User: The target is a NUDIX domain-containing protein from the Terrabacteria group.

Target sequence: MNDRPSDSDSAAPPSRPLVCVGALVSGPAGYLIVQTTKWRGSWGVPGGKVEYGETLLAAVEREFVEETGLKITHIRAAQTQEAVRSAEFQKDSHMLLFDFFAQTEDETITPNEEIVQWAWVSLEEALTYPLNSFTRTLVELAIKEGA

Starting binder: SLEGLTPDMPAAEVARRLIERAQAQARVEYAGKSPAEIQRARNRYLAIRTHEFSQRLTQEQKEALLGEIKRQLQ

Predicted starting complex, target first:
């Protein structure tokens, strides 16, 4: 645990932004979107925090296996976003979001505790779900680029 | 619709009703489609209905509801 109490930290704000990754993944049946408790029940993409000593690519691969059991490939940078104390997230957080596009050959999900539901959808259908705003921009980017 | 659902109802009962309503809507609106298509529509309607209702909930109530939905869909 990197955060330790000190005299100056007894009521202090968080010390630094979190670095997070996520990916919009295409598979045989479409693009994966998931419902998680982290986003107050809104829908998004699998992902999570980058750990100390871990690259962004290693983090997004690890998060996908941990949360969904999926192995992803053809990972490429999509966008960078900033969730600065967004009300959409369940905790008051400052997050730097590194988003990727990727592919998978398997659509079988083995969900962890954080995944409530999932769906494989077209990009246009994804926009009909209650996506968090950060995922909505990622889906819109995919549509614009012909992904 | 969210008719008859309140934040103080047991999460299991809310989840059951949300799932039942989403299924009913899917069967009507996707009548004649394959079972897979109907289930996909049900999932989307459930997502929409759950999101709308959750706006009325505290964080603890949201977590309980989402946990029950996950359990009941297994």

Model: All structures and binding effects here are computed, so experiments might show something different.

User: What do R40S and R44Y together do to the interaction?

Model: They are predicted to loosen it greatly. In the starting design, our baseline, the binder's second helix carries Arg40, which forms a salt bridge with target Glu125, and Arg44, which rests against target Tyr129. The variant has no reliable pose. Serine cannot keep that salt bridge, but either substitution could be responsible.

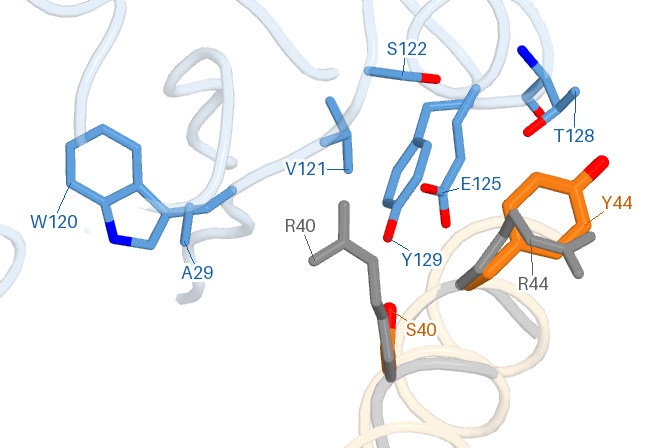
R40S and R44Y overlaid on the baseline pose near target Glu125 and Tyr129, with old side chains gray, new ones orange and target residues blue. Here and below, any dashes link polar atoms that lie close in one sampled model; the text follows the consensus of the predictions, so the two can differ.

User: Is the binder worse after A47M and H51M?

Model: Yes, it is predicted to bind far worse. In the same helix, Ala47 nestles against target Trp43, Tyr129 and Pro130, while His51 touches Pro130. No dependable pose emerges with the methionines. The alanine's niche may be too small for a long side chain, though the pair doesn't isolate that.

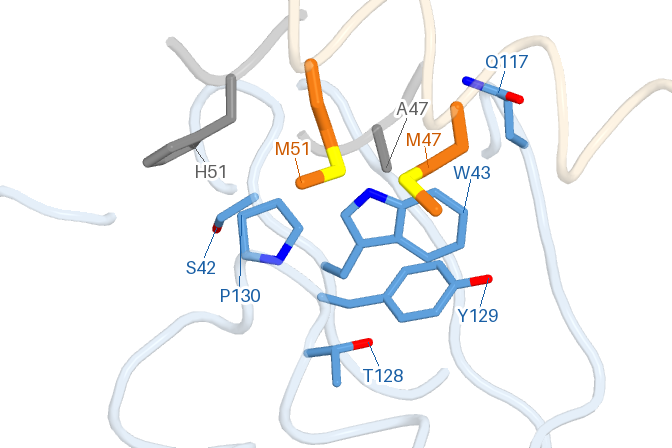
A47M and H51M with target Trp43, Tyr129 and Pro130.

User: Gain, loss or no change from L66F?

Model: No real predicted change, so the baseline stays. In the third helix, phenylalanine meets the same target residues as leucine: Thr37, Gly41 and Val116. Elsewhere, binder Gln59 loses its hydrogen bond to target Arg40. The patch seems to accept a ring without rewarding it.

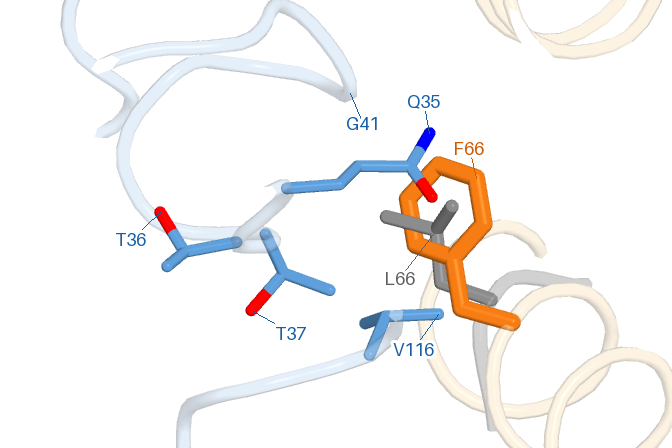
L66F with target Thr37, Gly41 and Val116.

User: How does the design with R40Y and Q59H rank against the baseline?

Model: Far below it in predicted binding. The substitutions replace binder Arg40, the partner of target Glu125, and binder Gln59, which hydrogen-bonds to the target's own Arg40. The variant cannot be placed with confidence, and disturbing either polar link might explain that.

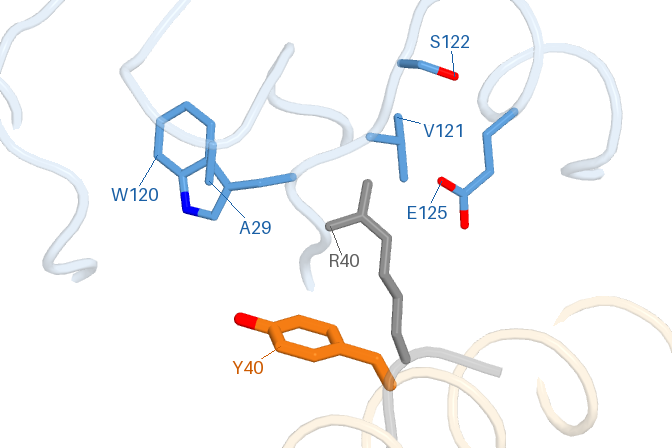
R40Y with target Trp120, Val121 and Glu125.

User: Could N43Q give the binder a tighter hold?

Model: Yes, a tighter hold is predicted. Asn43, in the second helix, only grazes target Gln117 and Tyr129. Glutamine lies against target Trp43 and hydrogen-bonds to the backbone of Trp118, so its extra methylene probably brings the amide within reach of that strand. This becomes the baseline.

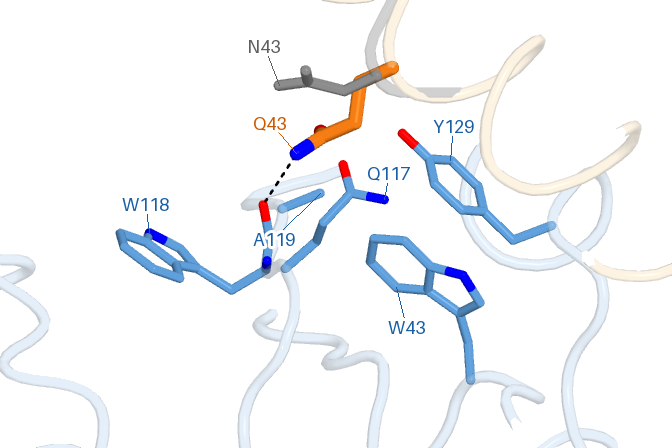
N43Q with target Trp43, Trp118 and Tyr129.

User: Does Q59D lose or gain affinity?

Model: It gains predicted affinity. In the third helix, Gln59's hydrogen bond to target Arg40 becomes a salt bridge from Asp59. A negative carboxylate complements the positive arginine, which plausibly explains the gain. Asp59 joins Gln43 in the baseline.

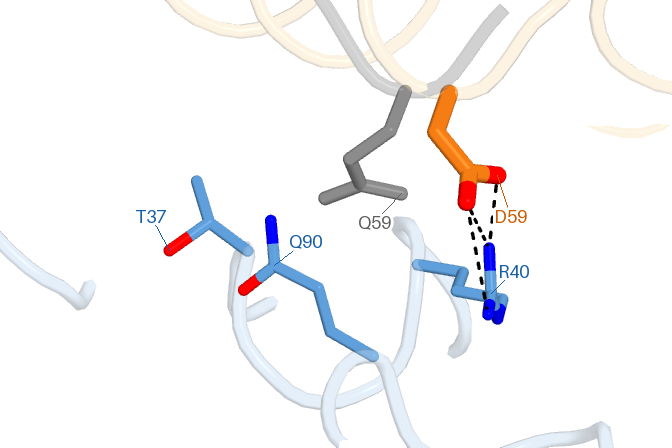
Q59D with target Thr37, Arg40 and Gln90.

User: What do D59E and L66R do to the interaction?

Model: They loosen it sharply in the prediction. Glu59 keeps the charge but loses the salt bridge to target Arg40, finding no lasting partner. Arg66 touches target Gly41 and Val116, where leucine touched Thr37 and Gly41. New contacts form with target Gln117 and Glu113, but binder Gln43 leaves target Trp43 and binder Ala47 leaves Pro130. The interface appears to shift, and either substitution could be the cause.

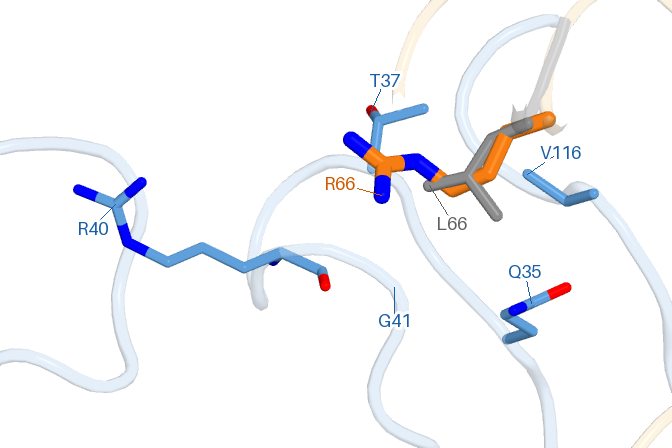
L66R with target Thr37, Gly41 and Val116.

User: Is the binder worse after R44Y and A47M?

Model: Yes, much worse by prediction. Binder Arg44 and Ala47 both lean on target Tyr129, with the alanine also against Trp43 and Pro130. Their replacements yield no trustworthy pose. Crowding is plausible, but each has appeared only alongside another substitution.

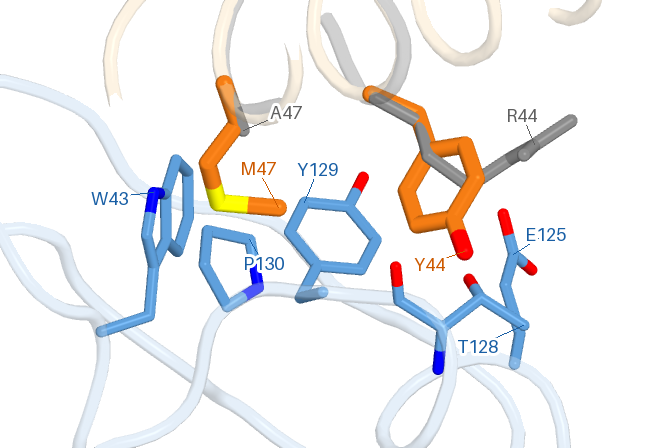
R44Y and A47M overlaid on the baseline pose near target Trp43, Tyr129 and Pro130.

User: Gain, loss or no change from I69Q?

Model: A predicted loss. Ile69, in the third helix, just brushes target Val116 and Gln117, while glutamine just brushes Gln35. Such faint contacts don't explain the result.

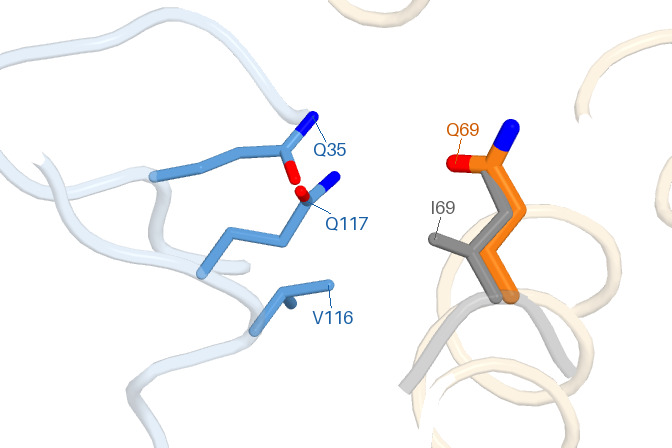
I69Q with target Gln35, Val116 and Gln117.

User: Where does R40W rank against the baseline?

Model: Far below it in computed binding. In this baseline, binder Arg40 only skims target Trp120, Val121, Glu125 and Tyr129, yet tryptophan leaves the binder without a reliable pose. This isolates the position, and suggests that a flexible, positive side chain suits the area around Glu125 better than a bulky ring.

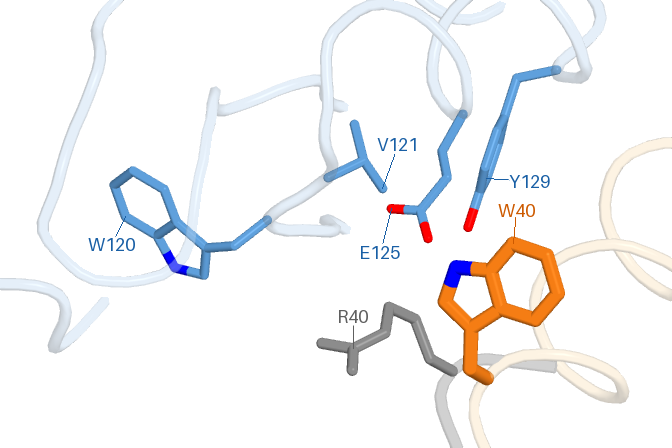
R40W with target Trp120, Val121, Glu125 and Tyr129.

User: Could K70Q tighten the hold?

Model: No, the modelled hold is looser. From the third helix, Lys70 hydrogen-bonds to the backbone of target Asn112 and Ile115 and lies against Ile115 and Val116. Glutamine bonds to the backbone of Glu113 and Ile115 and keeps the Val116 contact. Lysine's charged tip probably suits this loop's carbonyl oxygens better than a neutral amide does.

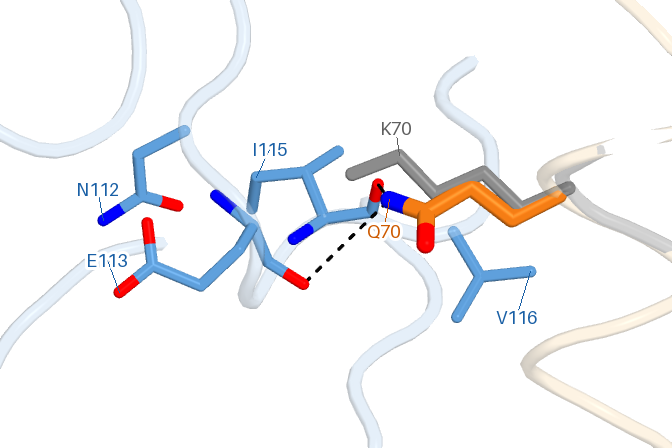
K70Q with target Asn112, Glu113, Ile115 and Val116.

User: Do H51F and K62S lose or gain affinity?

Model: Together they gain predicted affinity. Phe51 keeps histidine's contact with target Pro130 and adds Ser42. In the third helix, Lys62 sits near the like-charged target Arg40, whereas Ser62 is neutral and hardly meets it. Binder Asp59 also picks up target Gln90. Better packing, less repulsion or both could be at work. Both substitutions enter the baseline.

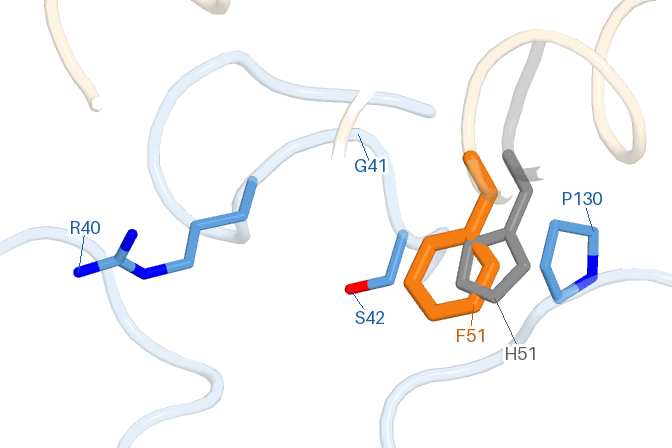
H51F with target Ser42 and Pro130.

User: What does I69A do to the interaction?

Model: Nothing notable; the predicted interaction holds, and the baseline keeps Ile69. Alanine gives up light contacts with target Val116 and Gln117. Binder Thr50 gains a hydrogen bond to target Gln35, while Gln43 loses one to target Tyr129, and Ala47 and Leu66 lose some packing. Isoleucine's bulk seems dispensable, even though glutamine fares worse here.

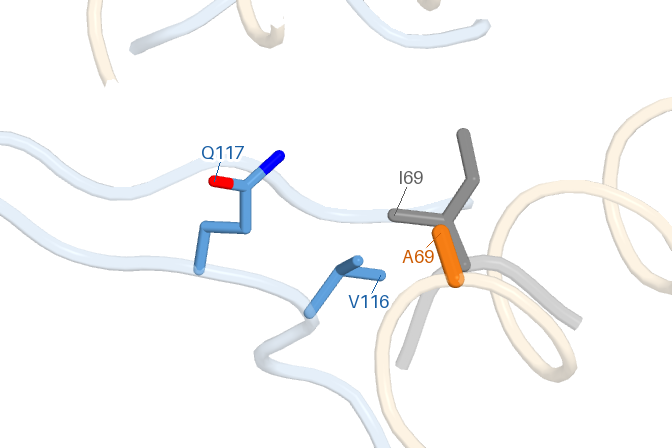
I69A with target Val116 and Gln117.

User: Is the binder worse after L46A?

Model: Yes, it is expected to bind worse. Leu46, in the second helix, makes only glancing contact with target Gln117, and alanine makes no steady contact. That hardly explains the drop; leucine might help support the binder's own fold.

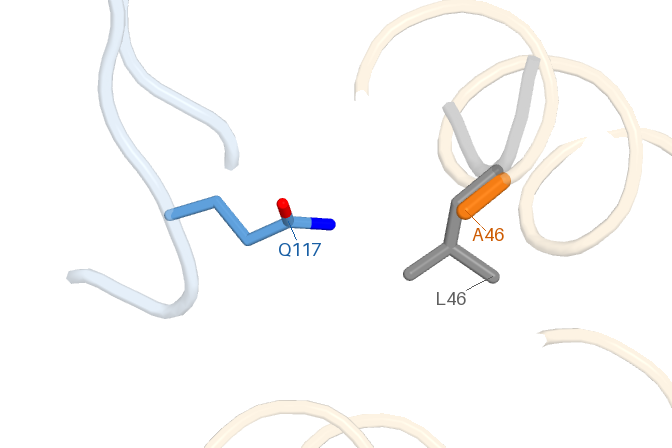
L46A with target Gln117.

User: Gain, loss or no change from D59N and L66A?

Model: No appreciable predicted change, so neither is kept. Asn59 trades the salt bridge with target Arg40 for a hydrogen bond, and adds another to the backbone of Gln90. Ala66 keeps target Thr37 but loses leucine's contacts with Gln35 and Gly41. The effects may cancel, or both may be small.

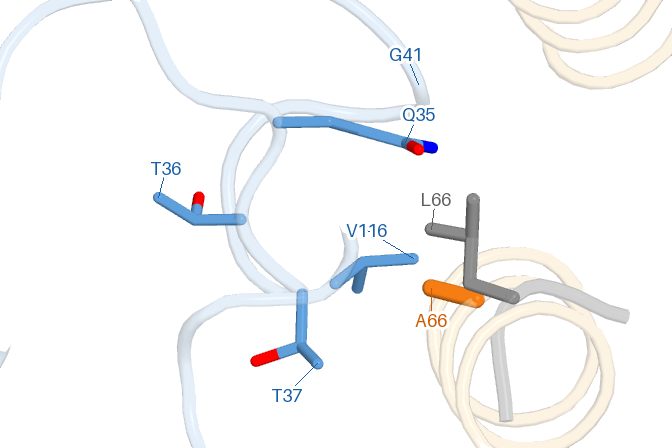
L66A with target Gln35, Thr37 and Gly41.

User: How does the design with Q55M and S62D rank?

Model: Below the baseline in predicted binding. Gln55, in the second helix, grazes target Arg40, while methionine has no steady partner. Asp62 sits more closely against that arginine than serine does, but forms no salt bridge. The backbone of binder Ser54 also gains a hydrogen bond to it. These contacts don't account for the loss.

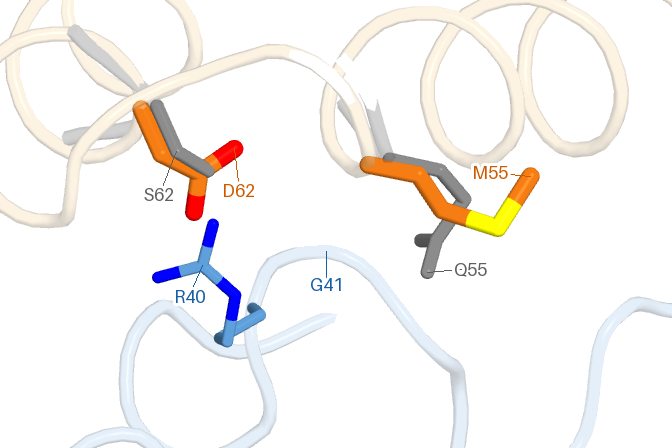
Q55M and S62D with target Arg40 and Gly41.

User: Could D59N and E63M give a tighter hold?

Model: Yes, the predicted hold is tighter, and both enter the baseline. Replacing the salt bridge, Asn59 hydrogen-bonds to target Arg40 and the Gln90 backbone, and packs against both residues. One helical turn along, Met63 keeps glutamate's packing on Gln90 without its hydrogen bond. The binder's Ser54 backbone also bonds to target Arg40, and its Lys70 meets target Glu113. Neutral side chains may suit this loop, but neither substitution appears alone.

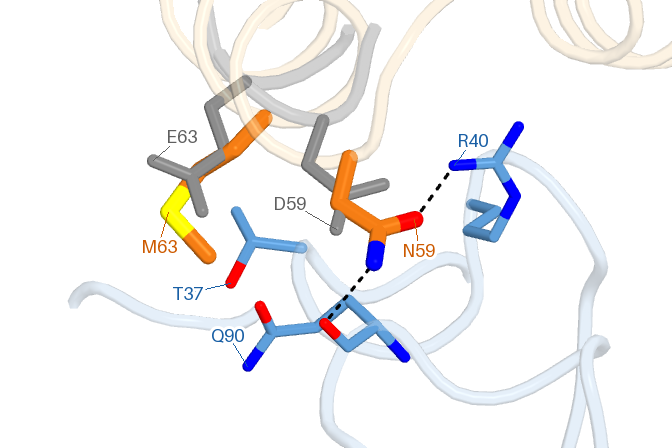
D59N and E63M with target Thr37, Arg40 and Gln90.

User: Do T50D and S54P lose or gain affinity?

Model: They lose a great deal of predicted affinity. In the second helix, Thr50 lightly touches target Gln35, and the Ser54 backbone hydrogen-bonds to target Arg40. The variant has no credible pose. Proline could distort the helix, or aspartate could put an unpaired charge in the interface.

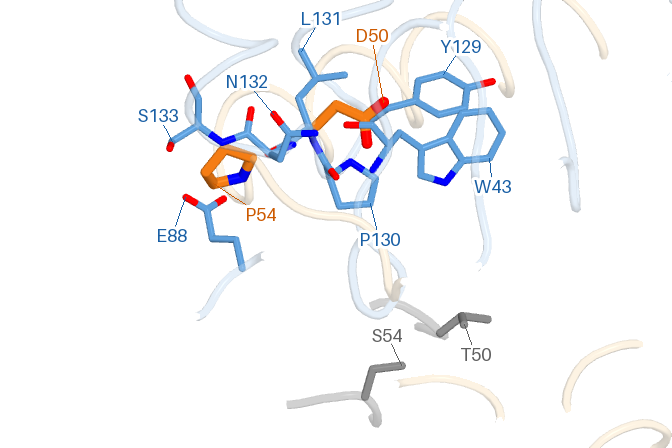
T50D and S54P overlaid on the baseline pose near target Trp43, Tyr129 and Pro130.

User: What does R40I do to the interaction?

Model: It is predicted to loosen it. Binder Arg40 now forms a salt bridge with target Glu125 and a hydrogen bond to the Trp120 backbone. Isoleucine can make neither, and only skims Glu125 and Tyr129. Binder Asn59 also loses its packing against target Arg40. Every replacement tried at this position lacks arginine's positive charge, a likely common weakness.

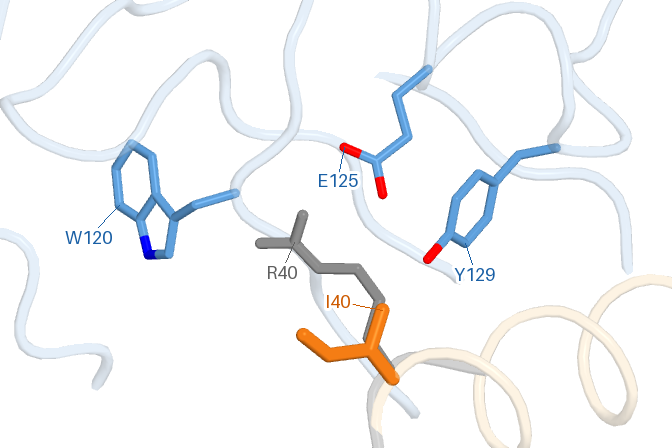
R40I with target Trp120, Glu125 and Tyr129.

User: Which design is best overall?

Model: The one carrying N43Q, H51F, Q59N, K62S and E63M relative to the start. It is predicted to bind far better than the starting design, with a confidently modelled interface.

Final binder: SLEGLTPDMPAAEVARRLIERAQAQARVEYAGKSPAEIQRARQRYLAIRTFEFSQRLTNEQSMALLGEIKRQLQ

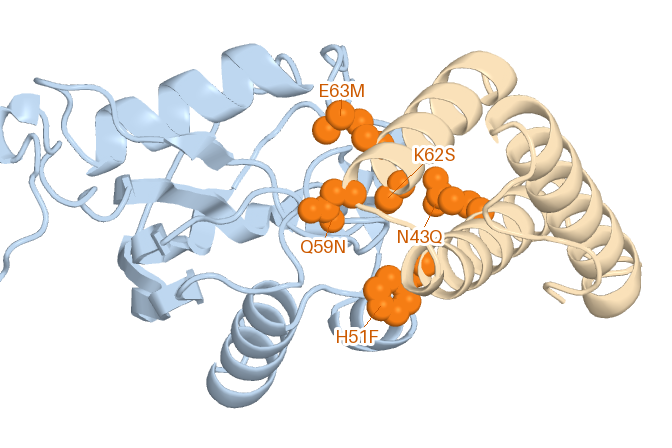
The final complex, with the target pale blue, the binder pale orange and side chains that differ from the start as orange spheres.

User: What does this target want from a binder?

Model: On the binder's second helix, the predictions favor Arg40 reaching target Glu125, and Gln43 reaching the Trp118 backbone and Tyr129. Around target Tyr129 and Pro130, they favor Arg44, a small Ala47 and an aromatic Phe51, although that evidence comes from paired substitutions.

On the third helix, they favor Lys70 for the backbone of the target's Asn112 to Ile115 loop. Facing target Arg40 and Gln90, they favor a short hydrogen-bonding residue at binder position 59, either aspartate or asparagine paired with Met63, and a neutral Ser62. Leu66 covers target Thr37 and Gly41, where phenylalanine also fits.

The predictions argue against replacing binder Arg40, trimming Leu46 to alanine, or putting glutamine at 69 or 70. With less certainty, since these come in pairs, they also disfavor bulky replacements at 44 and 47, Asp50 with Pro54, Met55 with Asp62, and Glu59 with Arg66.